User: How does a small protein grip a site made of an exposed strand edge, with backbone groups to pair, and a neighbouring helix that mixes greasy and charged side chains? The target is an acyl-CoA thioester hydrolase from Pseudomonadota.

Target: METLKAVAHPWLCDAMGHMNVRFYTAFFDDASSFFVGGLGGGVDQLADAHLGWADVRHVVEFREEIRSGGLLRVCTRVIKVGRTSLTFQHELTGPCGNLHATMEVVSVMFDLEKRQAVPLPDTIRTAAEHLLSQQVD

Starting 63-residue minibinder: MKYLIKAIAELVRDPDGDEFFKYTFEVADEDDPSDDYPETVTEYSPDEYSADAFAQAQEEALQ

Here is the predicted structure of the unmutated complex.
């Protein structure tokens, strides 16, 4: 699933013309929001149930520097559907498909009033499991 | 010049039940071919996770 398009604007880059590491995290966070929103788990979609996502693990791997002016896209895939958690991976690529970085996310469905993990809502579970079944191959 | 190969943020629990975020960074130096690189840098944050805090820690690991 394509979850972001972005540009490595010169003001996101250091004096050497490479995108600052801070903005990799910013783009991956945006991609996470679009991804979970596409599953029916966005902030506005969960507000009435007092649910939210609590990220418990991020793993970022850096492969190739991003040069100023570069066109960027993020594609996201489901890795694992747990009882209370969802594992998904972002791939940040350039226009020729060259891999700049990846981020794996483990996020937990959290009851904001009780302050505890709860099972994924059925609609989110079903949507995530559907995506996972389409990606295996 | 130093650069990141990998950055990890992970929720951990100490024996007293308190939760912290552990940051782990693998840092390389393009100008230093020695066995000292890539090196692993570990930090702990007593605060709740935020993407900004994780990004700040990444920048500090490169200094």
């Amino acid at each position: 699933m394509e979850t972001l398009k972005a540009v490595a604007h010169p003001w996101l880059c250091d004096a050497m013309g490479h995108m600052n590491v801070r903005f990799y995290t910013a783009f991956f966070d945006d991609a996470s929001s679009f991804f979970v929103g596409g599953l029916g788990g966005g902030v506005d979609q969960l507000a009435d149930a007092h649910l939210g996502w609590a990220d418990v693990r991020h793993v970022v791997e850096f492969r190739e520097e991003i040069r100023s002016g570069g066109l960027l896209r993020v594609c996201t895939r489901v890795i694992k559907v747990g009882r209370t958690s969802l594992t998904f991976q972002h791939e940040l690529t350039g226009p020729c498909g060259n891999l700049h970085a990846t981020m794996e996310v483990v996020s937990v469905m959290f009851d904001l009033e009780k302050r505890q993990a709860v099972p994924l809502p059925d609609t989110i579970r079903t949507a995530a499991e559907h995506l996972l079944s389409q990606q295996v191959d | 010049m130093k650069y990141l190969i990998k950055a990890i943020a992970e929720l951990v629990r100490d024996p007293d039940g308190d939760e912290f975020f552990k940051y782990t960074f693998e840092v390389a130096d393009e100008d230093d071919p020695s066995d000292d690189y890539p090196e692993t840098v570990t930090e702990y944050s007593p605060d709740e996770y935020s993407a900004d805090a994780f990004a700040q820690a990444q920048e500090e690991a490169l200094q």

Expert: The binder's first strand pairs with the target strand spanning Val56 to Phe62, while its helix lies against target Val21, Arg22 and Thr25. All structures and binding outcomes here are computational predictions, not measurements. Each mutant is built on the incumbent, the best binder so far.

User: Binder Ile5 and Ala7 make backbone hydrogen bonds to target Phe62 and Val60. Will I5L with A7Y engage the target more strongly?

Expert: No, less strongly, by prediction. Both bonds survive and Tyr7 reaches target Thr25, Val60 and Phe62, but binder Gln58 loses its hydrogen bond to Thr25. The ring may crowd the binder's helix.

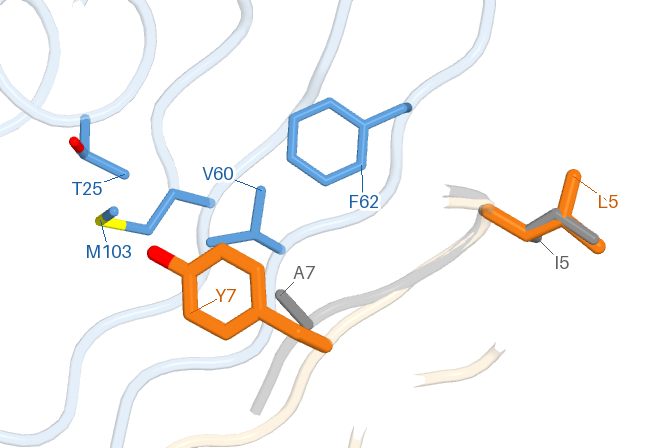
A7Y and I5L near target Thr25, Val60 and Phe62, with old side chains gray, new ones orange and target residues blue. Throughout, dashed lines are the polar contacts of just the one model drawn; some don't hold up in repeat predictions, and the text doesn't count them.

User: Binder Leu4 rests against target Val21 and Phe62, and Tyr49 packs against and hydrogen-bonds to target His58. Does L4I with Y49E hurt binding?

Expert: Yes, badly, in the prediction, which finds no reliable docking. Losing the ring is a plausible cause, though isoleucine's branching could also matter.

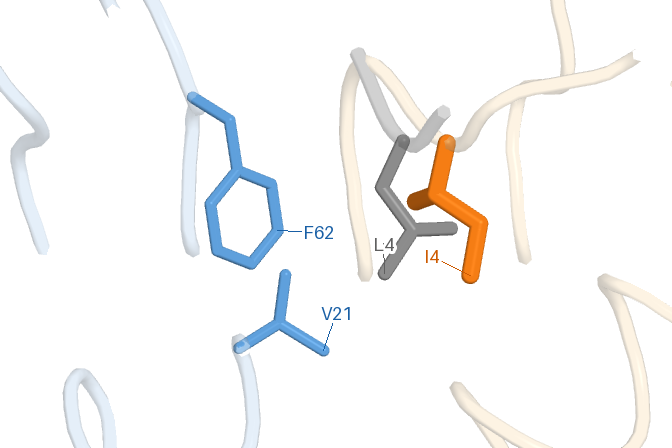
L4I beside target Val21 and Phe62.

User: Assume Y49F alone, removing the hydroxyl that bonds to target His58. Is binding predicted to drop?

Expert: No, it's predicted to stay level, so Tyr49 remains. Phenylalanine contacts target Asp55 and His58, suggesting the ring matters more than the hydroxyl.

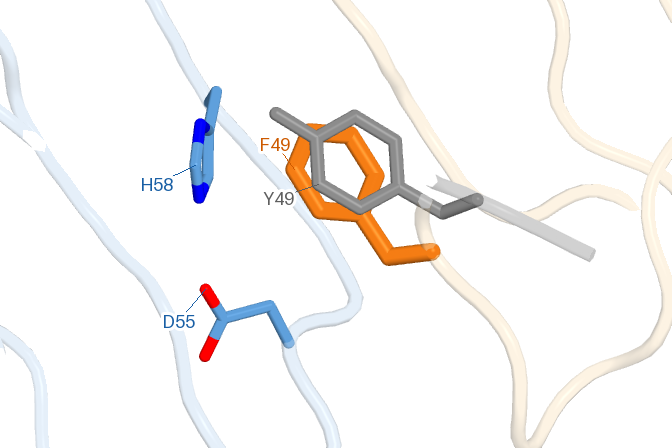
Y49F beside target Asp55 and His58.

User: What is your verdict on L4F with A55S? Binder Leu4 touches target Val21 and Phe62; Ala55 touches Arg22 and Thr25.

Expert: A predicted hindrance. Phe4 keeps the same partners and Ser55 hydrogen-bonds to Thr25, but binder Phe21 and Glu59 lose packing against target Val56 and Arg22. Either larger side chain might shift the fit.

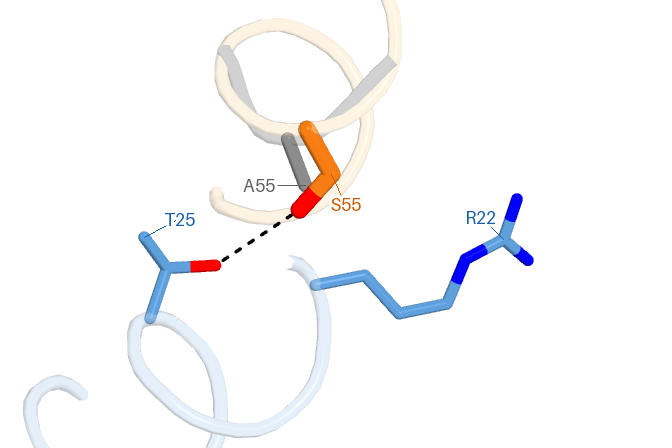
A55S beside target Arg22 and Thr25.

User: Binder Gln58 touches target Val21 and hydrogen-bonds to Thr25. True or false: Q58M, plus Y49F over target His58, would outperform the incumbent.

Expert: True, by prediction, and both mutations carry forward. Met58 nestles against target Val21, Thr25 and Phe62, while Phe49 stays on His58. Since Y49F alone is neutral, methionine probably supplies the gain by filling a largely nonpolar patch.

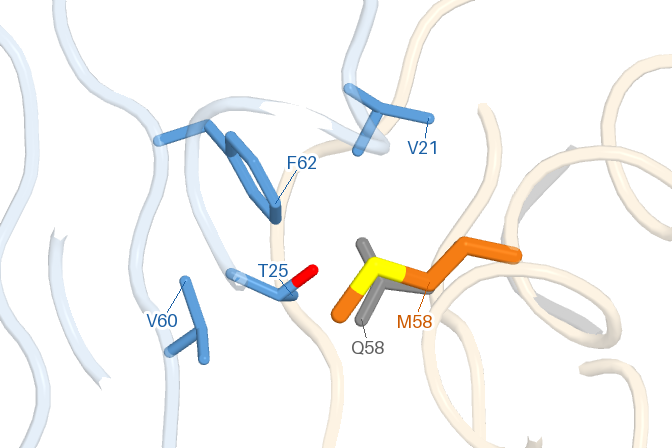
Q58M among target Val21, Thr25, Val60 and Phe62.

User: Binder Ala7 pairs with target Val60, which binder Phe54 also touches. Will A7N with F54H strengthen engagement?

Expert: No, predicted binding is far weaker, with no convincing placement. Both put polar groups beside a valine, where shedding water is probably costly.

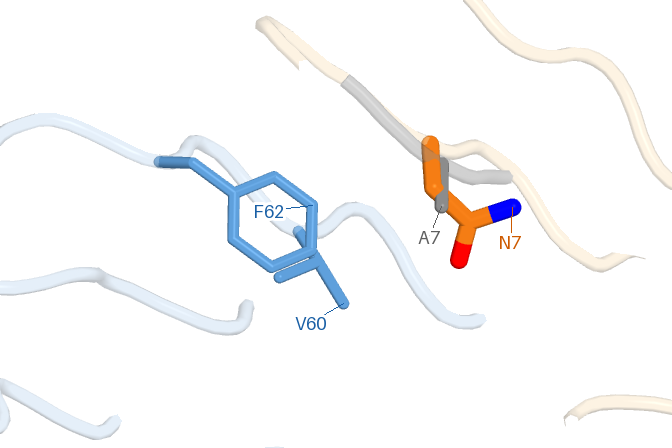
A7N near target Val60 and Phe62.

User: Binder Gln56 grazes target Arg22, and Glu59 forms a salt bridge with it. Does Q56F with E59D hurt?

Expert: Yes, it hurts predicted binding. Asp59 keeps the bridge, but Phe56 finds no stable partner and binder Asp52 loses its own bridge to Arg22. The shorter acid may reposition the arginine.

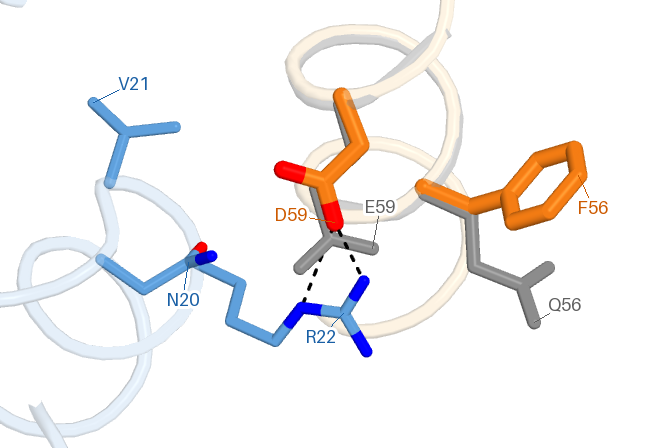
Q56F and E59D near target Asn20, Val21 and Arg22.

User: Assume A7L and F49S, where the binder meets target Val60 and His58 respectively. Is binding predicted to drop?

Expert: Yes, sharply. Leu7 adds packing against Val60, but Ser49 lets go of the target. Binder Met58 loses Thr25 and Phe62, and Asp52 loses Arg22. Crowding and the missing ring could both contribute.

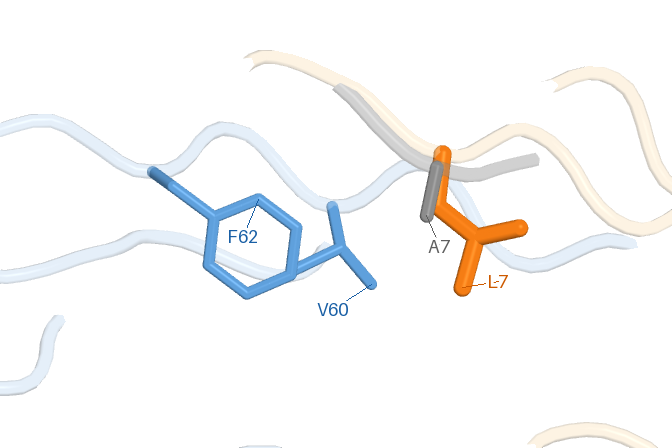
A7L near target Val60 and Phe62.

User: And your verdict on K6M with A7L? Binder Lys6 lies against target Glu61, beside Ala7's bond to Val60.

Expert: A large predicted hindrance, leaving the complex poorly defined. A7L again falls under suspicion, though removing a positive charge near Glu61 may also cost.

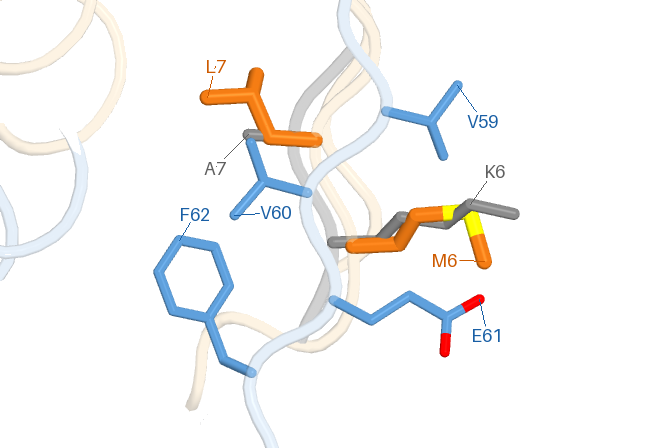
K6M and A7L along target Val59, Val60, Glu61 and Phe62.

User: Binder Leu11 pairs with and packs against target Val56, and Asp52 bridges to Arg22. True or false: L11M with D52M would outperform the incumbent.

Expert: False, a tie is predicted, and neither is kept. Met11 preserves both interactions, while Met52 makes no lasting contact. That bridge seems dispensable, perhaps because binder Glu59 also serves Arg22.

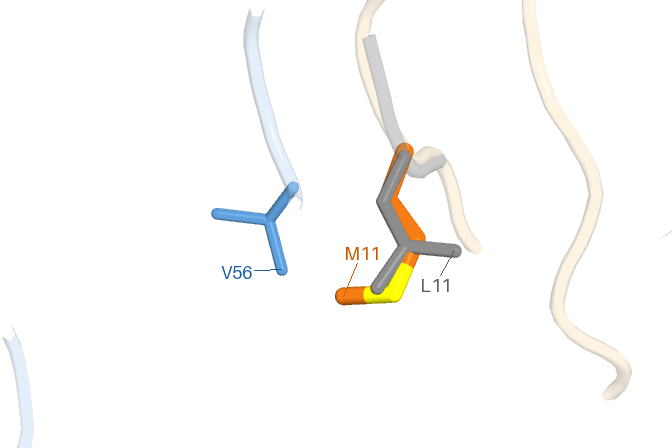
L11M beside target Val56.

User: Binder Glu10 forms a salt bridge with target Arg57, and Ala55 touches Arg22. Will E10Y with A55E tighten the grip?

Expert: No, modelled binding is much weaker and the docking uncertain. One mutation removes a charge pair, and the other may force a long acid into a tight space.

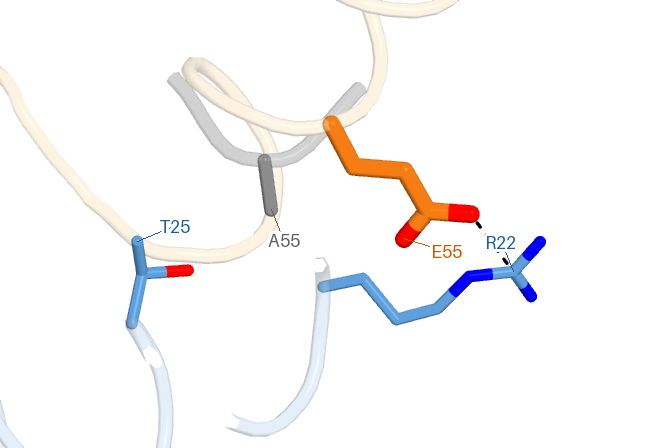
A55E near target Arg22 and Thr25.

User: Binder Glu48 sits in a loop without a consistent target partner. Does E48P hurt?

Expert: No, it's predicted to help, and joins the incumbent. Proline has no consistent partner either, but binder Phe54 gains contact with target His58, and Ala55 with Thr25. A stiffer loop may seat the following helix better.

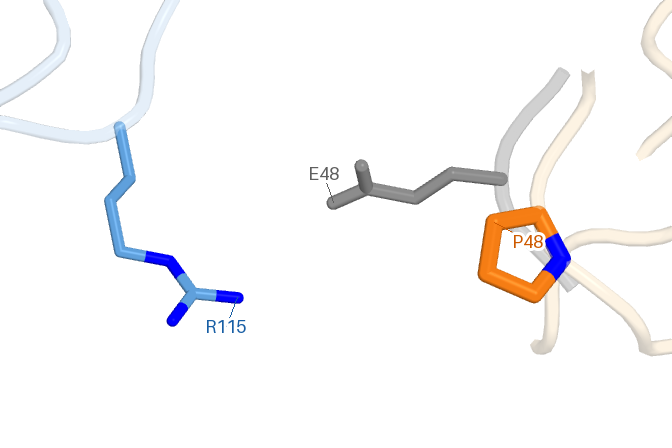
E48P shown with target Arg115.

User: Assume A55G, trimming the binder methyl that touches target Arg22 and Thr25. Is binding predicted to drop?

Expert: No, it's predicted to hold level, and alanine stays. Glycine only brushes those residues, but binder Ala51 gains a backbone hydrogen bond and packing with Thr25, and Leu4 gains target Val21, perhaps compensating.

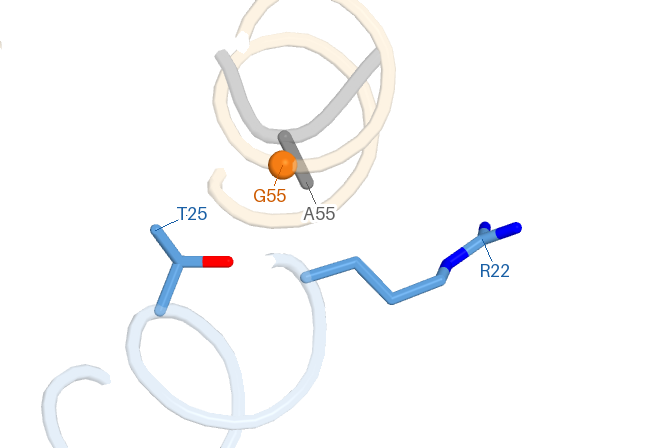
A55G near target Arg22 and Thr25.

User: Binder Ala9 pairs with the backbone of target His58, and Gln56 skims Arg22. Is A9S with Q56D a help, a hindrance or neither?

Expert: A predicted help, and both carry forward. Ser9 adds hydrogen bonds to His58's backbone and side chain, and Asp56 bridges to Arg22. These plausibly outweigh lost packing against target Asp55 and Thr25, though the credit can't be divided.

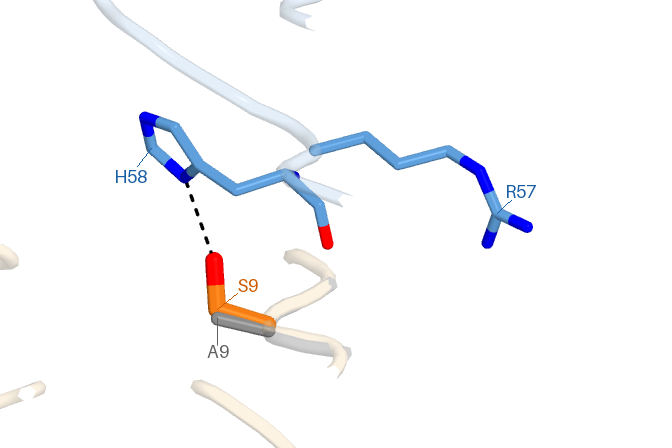
A9S beside target Arg57 and His58.

User: Binder Ile5 pairs with target Phe62, and Phe49 covers His58. True or false: I5K with F49Y would outperform the incumbent.

Expert: False, it's expected to underperform. Lys5 keeps the pairing and Tyr49 hydrogen-bonds to His58, but binder Ser9 loses its two added bonds, and Ala51 leaves target Asp29. The two hydroxyls may compete, or lysine may weaken the strand.

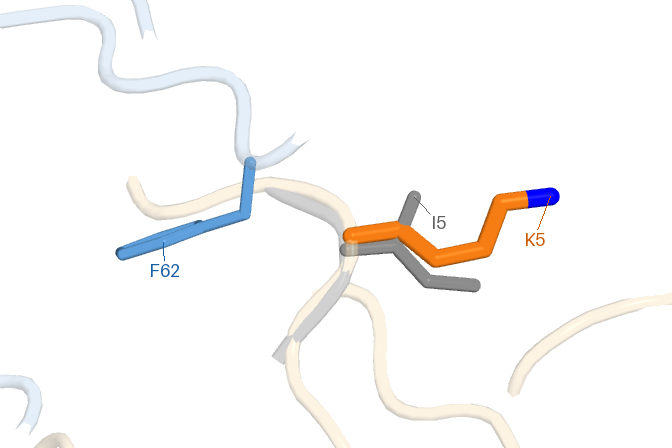
I5K beside target Phe62.

User: Will I5K, at that same pairing with Phe62, strengthen engagement alongside I8V? Binder Ile8 lies against target Val59.

Expert: No, predicted engagement is weaker. Both positions keep their contacts, but binder Lys6 leaves target Glu61 and Ser9 loses its added bond to His58's backbone. Strands favor branched residues like isoleucine, which may count against Lys5.

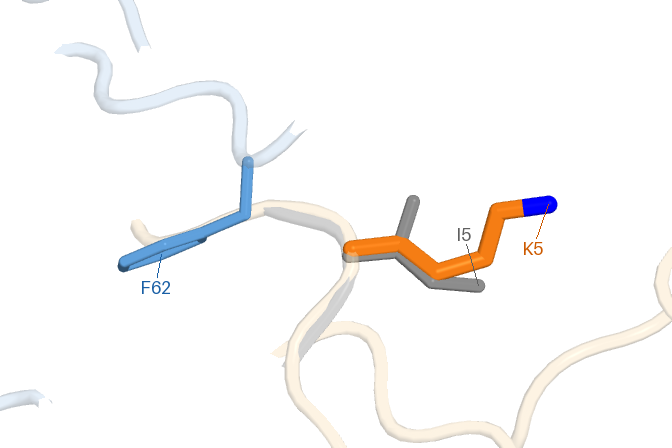
I5K next to target Phe62.

User: Does I8V, against target Val59, hurt when paired with R13V? Binder Arg13 has no regular target contact.

Expert: No, predicted binding is essentially unchanged, and neither is adopted. Val8 still touches Val59, Val13 stays clear, and binder Lys6 again leaves Glu61. This points to I5K as the previous mutant's liability.

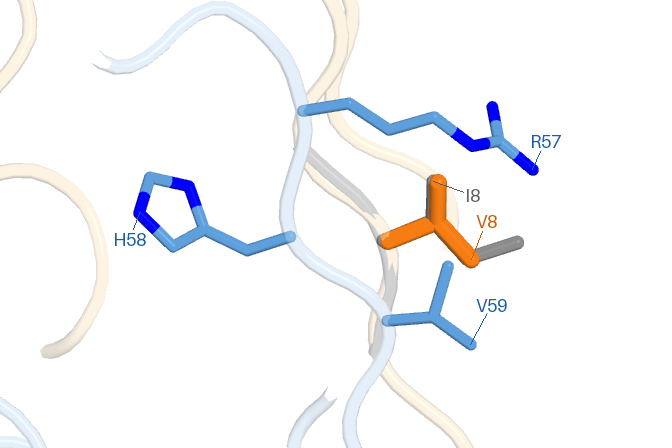
I8V near target Arg57, His58 and Val59.

User: Which design is best overall, and what does this target want?

Expert: The incumbent carrying A9S, E48P, Y49F, Q56D and Q58M, predicted to bind far better than the start, with a confidently modelled interface.

Final binder: MKYLIKAISELVRDPDGDEFFKYTFEVADEDDPSDDYPETVTEYSPDPFSADAFADAMEEALQ

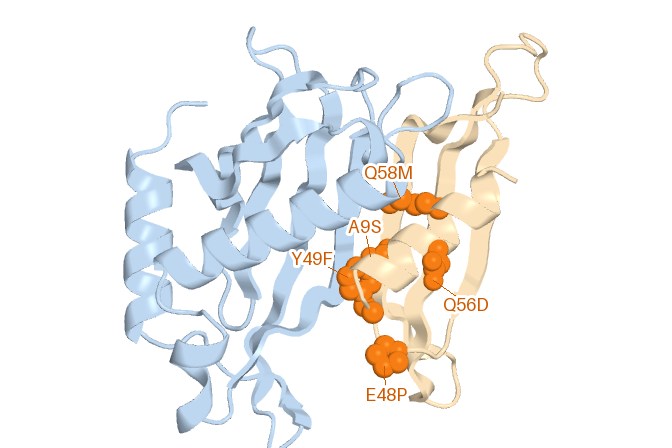
The whole final complex, with the target pale blue, the binder pale orange and side chains that differ from the start as orange spheres.

Expert: The predictions favor a strand whose positions 5, 7, 9 and 11 pair with target Phe62, Val60, His58 and Val56. Along it, they favor isoleucine at 5, alanine at 7, serine at 9 and an acid at 10 facing target Arg57.

Beside the strand, they favor nonpolar cover: binder Leu4 and Met58 on target Val21 and Phe62, Phe54 on Val60, and an aromatic ring at 49 on His58, preceded by proline. Position 55 does best small, and acids at 56 and 59 suit target Arg22. Binder positions 8, 11 and 52 tolerate some change.

The predictions discourage anything larger than alanine at 7 or 55, lysine at 5, histidine at 54 and losing the ring at 49, although each warning rests on paired mutations.